The target was an ASCH domain-containing protein from Thermoprotei.

Target sequence: MKKLVFKLEYAGKILTGEKKTTIRLNTDLKEGETVEVYVGHVRIGRAIIKRINRKKLNELTDEEIKADGFSSREALLRELAKIYGMKRINSNPDVYIIEFSLI

Starting minibinder sequence: SLEKLEKLIEKYAKSGEDDPEARKEFKEAFREVKKKGGSSNSIAIRLAELIIADMDAREELRRLQQ

Structure prediction before any mutation:
């Protein structure tokens, strides 16, 4: 069973349902798949992958950014730059918007 | 009190560092809230439980890597 791993700091947003997606530059996940969910080093349960959409980073809507748990595009871009590097993020890469639902 | 625990949750989330003194302070504050019969359905309580579980998991990993 594949895993979705989140930083511990996102635990609250995942538990409240504010964070409904994860945005990644690469994924081997598939729609309908069940995955184990971790926050930090703790497994908190399982989720089903509802939908995976691919688009350019700059095509993300404010609604998609909010569903990812970020208050602004700038906040999302700062987080992505920490993970993937500023050069990669500034190139306007394709991203995968992975919608999940805890079960 | 719950307010003290909420402040510690915010502090820990910003730090992210493995500080033994911070861990001890956090666990002590959580035990005080539990002793007073705090609601287990509170988001703050659930977050505190996850943070403590993460602390314990990280500590165990260090022990196994010695």
């Amino acid at each position: 069973m594949k895993k979705l791993v989140f930083k511990l700091e996102y635990a609250g947003k995942i538990l409240t349902g504010e964070k409904k997606t994860t945005i990644r530059l690469n994924t081997d996940l598939k729609e309908g798949e069940t995955v184990e969910v971790y926050v930090g080093h703790v497994r908190i349960g399982r989720a089903i992958i509802k939908r995976i959409n691919r688009k350019k980073l700059n095509e993300l809507t404010d609604e998609e950014i909010k569903a990812d748990g970020f208050s602004s595009r700038e906040a999302l871009l700062r987080e992505l730059a920490k993970i993937y590097g500023m050069k990669r993020i500034n190139s306007n890469p394709d991203v995968y918007i992975i919608e999940f639902s805890l079960i | 009190s719950l307010e003290k625990l909420e402040k510690l949750i915010e502090k820990y989330a910003k730090s992210g560092e493995d500080d033994p003194e911070a861990r001890k302070e956090f666990k002590e504050a959580f035990r005080e809230v539990k002793k007073k019969g705090g609601s287990s359905n509170s988001i703050a309580i659930r977050l505190a439980e996850l943070i403590i579980a993460d602390m314990d998991a990280r500590e165990e990993l260090r022990r196994l890597q010695q």

Every structure and binding outcome described here was computed, and nothing was measured in an experiment.

The first mutant of the binder was Y12->F + R46->W + I51->V. Y12, in helix 1, had rested against target L8, while R46 and I51, in helix 3, had only grazed target L15 and L8, respectively. The predicted consequence was weakened binding, and the starting design was kept. The mutant could not be placed reliably on the target, so no contacts showed which mutation was responsible.

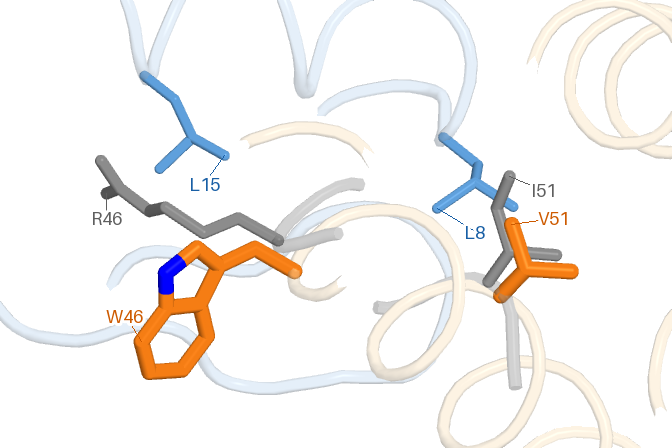
R46->W and I51->V overlaid on the earlier design's pose, with old side chains gray, new ones orange, and target L8 and L15 blue. Only one of the repeated predictions is pictured each time, with dashes for its possible hydrogen bonds; some don't hold up in repeat predictions, and the text doesn't count them.

A57->E + R58->K changed two helix 3 neighbors at target H41, which A57 had brushed and R58 had packed against. The prediction: no real change in binding, so neither was retained. Both E57 and K58 lay against H41, and binder A13 gained contact with target E9. Lysine could probably supply a long aliphatic stem much as arginine did, but the added contacts brought no net benefit.

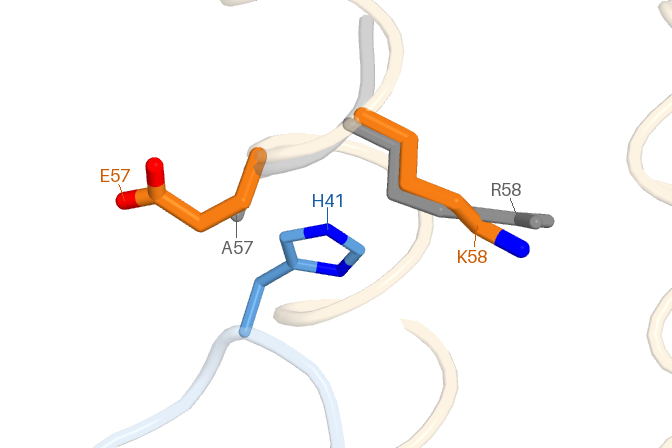
A57->E and R58->K beside target H41.

L50->I altered a helix 3 leucine that had leaned on target I44. With this mutation, the binder ended up binding better in the model, and it became the best design so far. I50 reached both V42 and I44 of the target, although binder Y12 lost its packing on target L8, as did binder L61 on target H41. Isoleucine branches closer to the backbone than leucine, and that shape probably fitted this hydrophobic strand surface more closely.

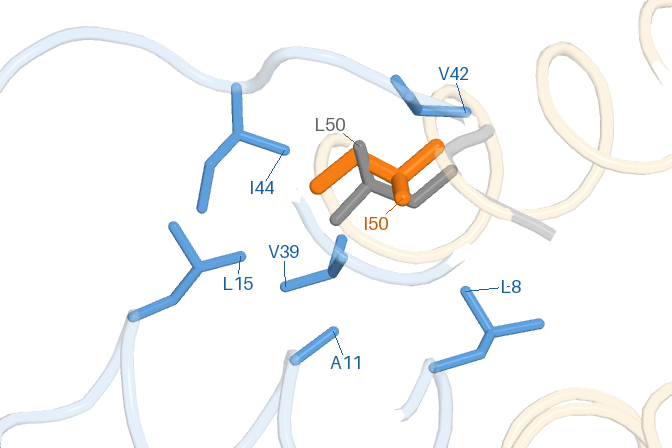
L50->I among target L8, A11, L15, V39, V42 and I44.

I43->Q put a polar amide early in helix 3, where isoleucine had sat against target T16. The model said this left the interface about as strong as before, and I43 stayed. Q43 only skimmed target G12, L15 and T16; binder L47 lost target L15, while binder A13 gained packing on target E9. Close packing at position 43 thus seemed dispensable, or was offset elsewhere.

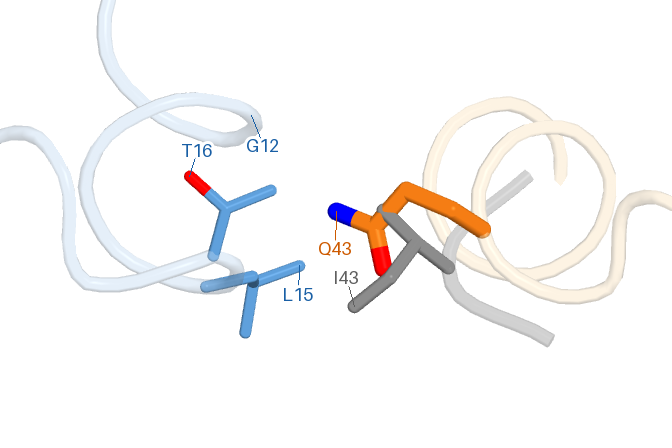
I43->Q near target G12, L15 and T16.

A13->H + I50->L enlarged a helix 1 alanine whose backbone had hydrogen-bonded to that of target E9, and restored leucine where I50 had spanned target V42 and I44. The computed consequence was weaker binding, and the pair was dropped. H13 packed against target L8 and E9, but L50 reached only I44, and binder L47 lost target L15. Giving up V42 was the likely cost, in line with the earlier single mutation, though the histidine's share was unknown.

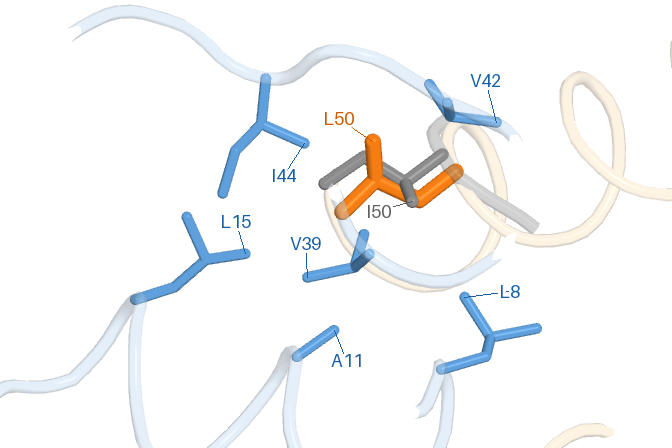
I50->L among target L8, A11, L15, V39, V42 and I44.

Next came L47->V + D54->Y, both in helix 3. L47 had covered A11, G12 and L15 on a target helix; D54 had touched target L8 and made hydrogen bonds to target H41, including one to its backbone. The prediction: a far worse binder, which was discarded. No dependable bound arrangement emerged. Valine has less reach and tyrosine cannot reproduce a compact carboxylate's hydrogen bonds, so either could have been responsible.

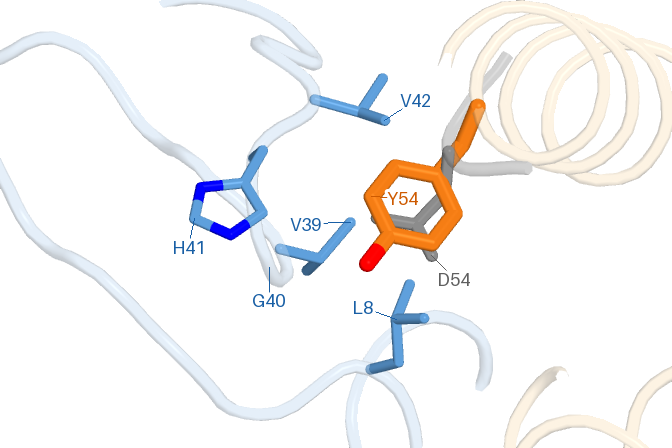
D54->Y with target L8, V39, G40, H41 and V42.

L47->P + R58->M replaced the same leucine over target A11, G12 and L15, along with the arginine against target H41. This binder ended up binding far worse in the prediction and was set aside. The model found no convincing way to dock it. Proline lacks the backbone hydrogen that a helix needs, making distortion of helix 3 plausible, but the methionine's effect was not separated.

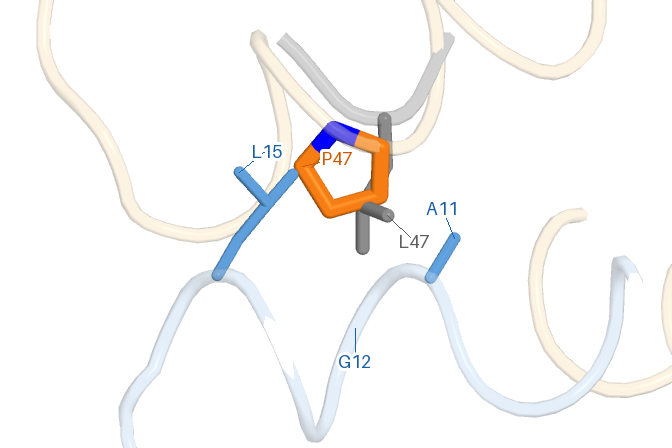
L47->P facing target A11, G12 and L15.

I50->Y + L61->K changed the isoleucine on target V42 and I44, plus a leucine late in helix 3 that by then only grazed target H41. The model said the pair greatly weakened the interface, and neither was kept. The mutant's position on the target was uncertain. A tyrosine ring may have been too bulky for a site that distinguished even leucine from isoleucine, though the new charge could also have mattered.

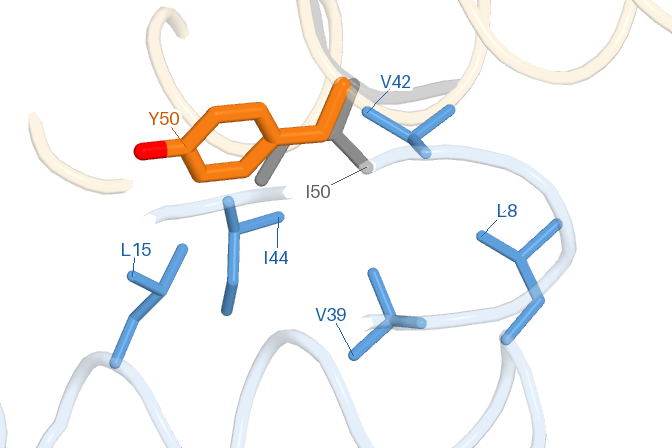
I50->Y overlaid on the earlier design's pose, with target L8, L15, V39, V42 and I44.

I43->R + I50->S + R58->Y ran along helix 3, where I43 had met target T16, I50 target V42 and I44, and R58 target H41. The predicted consequence was sharply weakened binding, so the L50->I design remained the best design so far. There was no trustworthy complex to inspect. A small, polar serine would probably have left the target's hydrophobic strand residues poorly covered, but the three effects could not be disentangled.

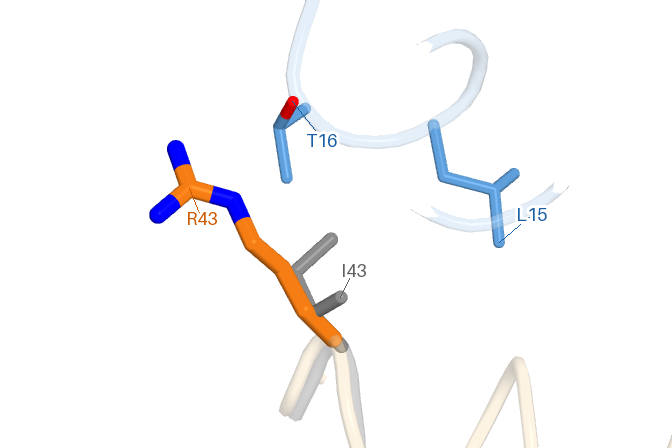
I43->R overlaid on the earlier design's pose, beside target L15 and T16.

In A13->S + R46->Y, the alanine had shared a backbone hydrogen bond with target E9. R46, in the best design so far, had lain against target L15 and hydrogen-bonded to the backbone of target I44. The computed result: a worse binder, not carried forward. S13 preserved the bond to E9, while Y46 kept the L15 contact but lost the bond to I44. That loss, or the rigid ring replacing a flexible charged chain, may have been the cost.

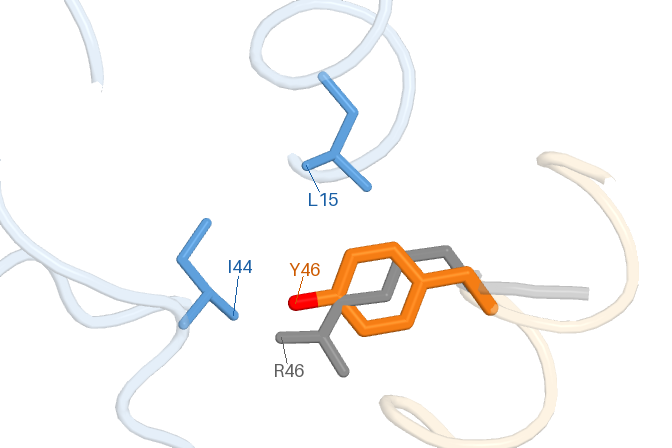
R46->Y with target L15 and I44.

L47->T + D54->I replaced the leucine over target A11, G12 and L15 and the aspartate that touched target L8 and bonded to H41. The binder ended up with far worse predicted binding, and both mutations were rejected. It had no well-defined placement on the target. Threonine offers less hydrophobic surface, and an isoleucine side chain cannot form hydrogen bonds, so this pair of positions again looked important without either being isolated.

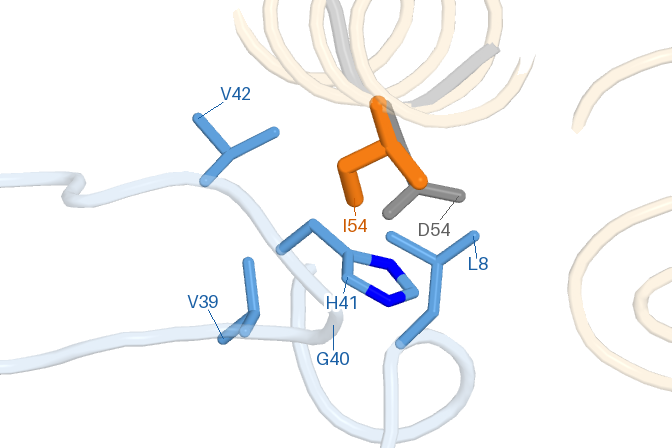
D54->I overlaid on the earlier design's pose, with target L8, V39, G40, H41 and V42.

A13->S + E17->P changed the alanine bonded through its backbone to target E9 and a loop glutamate that had made no lasting target contact. The model said the pair strengthened the interface, giving a new best design so far. S13 kept the same bond and P17 made no stable contact, so these contacts did not explain the gain. Proline may have stiffened the loop after helix 1, but neither mutation was tested alone.

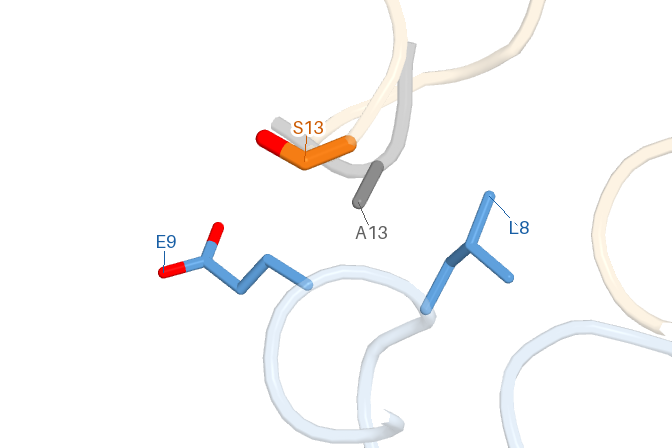
A13->S beside target L8 and E9.

S42->E + I43->L + I51->V was made on that new background. Of these helix 3 residues, only I43 had consistently touched the target, at L15 and T16. The modelled consequence was weakened binding, and the mutant was dropped. L43 held both contacts, while E42 and V51 made no steady ones. Packing on target E9 shifted from binder K14 to S13, but nothing clearly accounted for the decline.

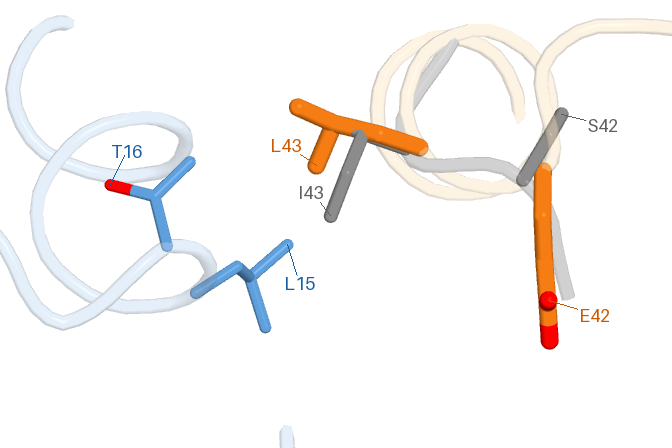
I43->L and S42->E with target L15 and T16.

G16->P + K36->Q + I43->L combined a loop glycine that had brushed target L8, a helix 2 lysine without regular target contact, and the isoleucine on target L15 and T16. The prediction: a better binder, and all three were carried forward. P16 and binder S13 now packed against L8, and L43 kept L15 and T16. Binder R46 and L47 both lost L15, and R46 lost its bond to target I44, which was evidently not essential. Replacing flexible glycine with proline may have steadied the loop against L8, although the credit belonged to the group.

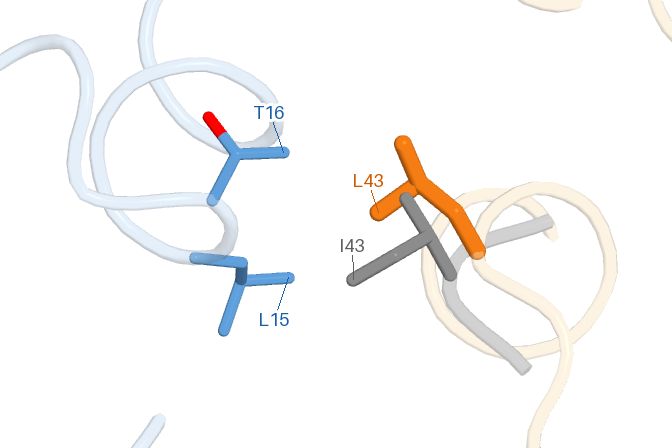
I43->L beside target L15 and T16.

N41->A + I51->V changed a helix 3 asparagine with no persistent target contact and an isoleucine that by then rested on target L8. The binder ended up binding better, as computed, and became the best design so far. Neither A41 nor V51 held a steady contact, leaving the gain unexplained by packing; alanine's preference for helices may have helped. With I43->L and I51->V each now part of an improved mutant, S42->E became the likelier cause of the earlier decline, although the backgrounds differed.

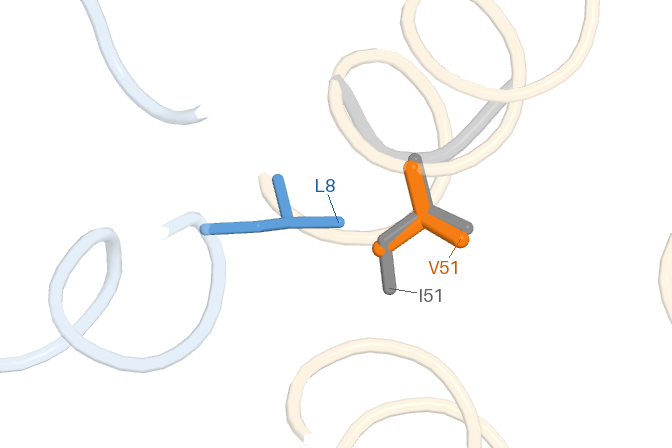
I51->V near target L8.

K11->E + S39->E added negative charge in helices 1 and 3, at positions that had not regularly touched the target. The model said the interface held up about as well as before, and the pair was not adopted. Neither glutamate formed a lasting contact, which probably explained why the shift in charge mattered so little.

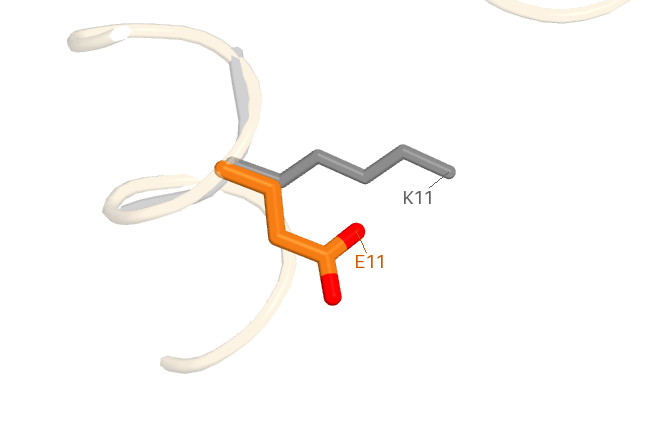
K11->E, with no target residue close enough to be drawn.

D54->G + R58->W replaced the aspartate that touched target L8 and hydrogen-bonded to H41, together with the arginine lying against that same histidine. The predicted consequence was greatly weakened binding, and the mutant was rejected. No reliable binding mode was found. Glycine removed the carboxylate and may have loosened the helix, while tryptophan may have crowded H41.

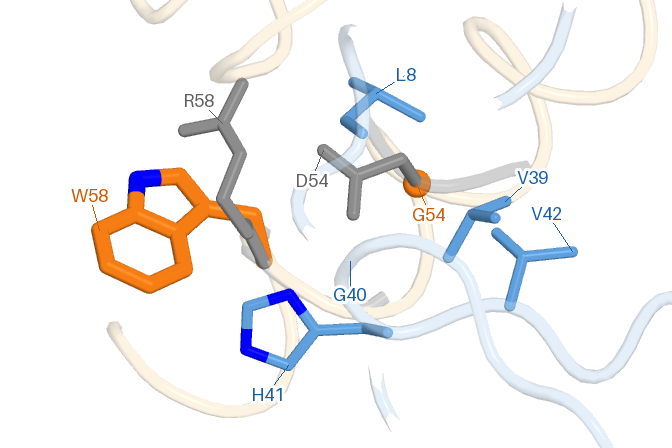
D54->G and R58->W overlaid on the earlier design's pose, with target L8, V39, G40, H41 and V42.

The best design overall carried A13->S + G16->P + E17->P + K36->Q + N41->A + I43->L + L50->I + I51->V. It was predicted to bind far better than the starting design, with a confidently modelled interface.

Final sequence: SLEKLEKLIEKYSKSPPDDPEARKEFKEAFREVKKQGGSSASLAIRLAEIVIADMDAREELRRLQQ

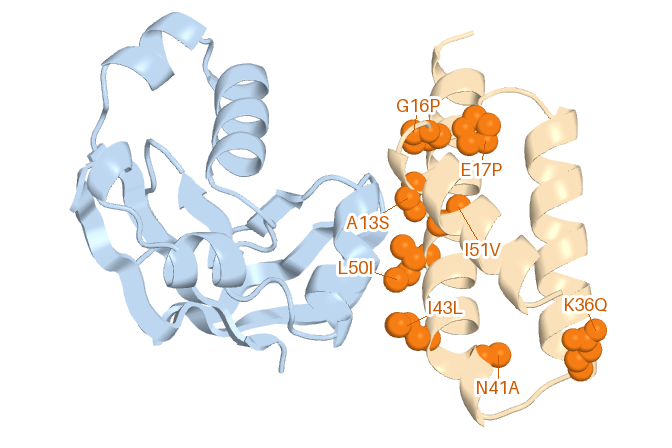
The whole final complex, with the target pale blue, the binder pale orange, and side chains that differ from the start as orange spheres.

The predictions favored a binder whose helix 3 laid medium-sized aliphatic side chains across the target: L43 on target T16, L47 on target A11 and G12, and I50 on target V42 and I44, with the small A53 also on V42. Isoleucine at position 50 was the only improvement isolated by a single mutation. Position 43 was more forgiving and tolerated glutamine.

At target H41, the predictions favored a short hydrogen-bond acceptor, binder D54, supported by packing from binder A57, R58 and L61; glutamate at 57 and lysine at 58 were tolerated together. From helix 1, S13 covered target L8 and E9, and K14 also met E9. Prolines at binder positions 16 and 17 each arrived in an improved mutant, suggesting that a stiffer loop helped.

The predictions argued against replacing binder L47 or D54, or putting tyrosine or serine at position 50. Every such mutant fared far worse, though each carried other mutations too. Aromatic residues at 46 and glutamate at 42 likewise appeared only in poorer mutants. Extra contacts alone were no guarantee of progress: predicted binding was best when L47, I50 and D54 stayed in place while the surrounding loop and helices were adjusted.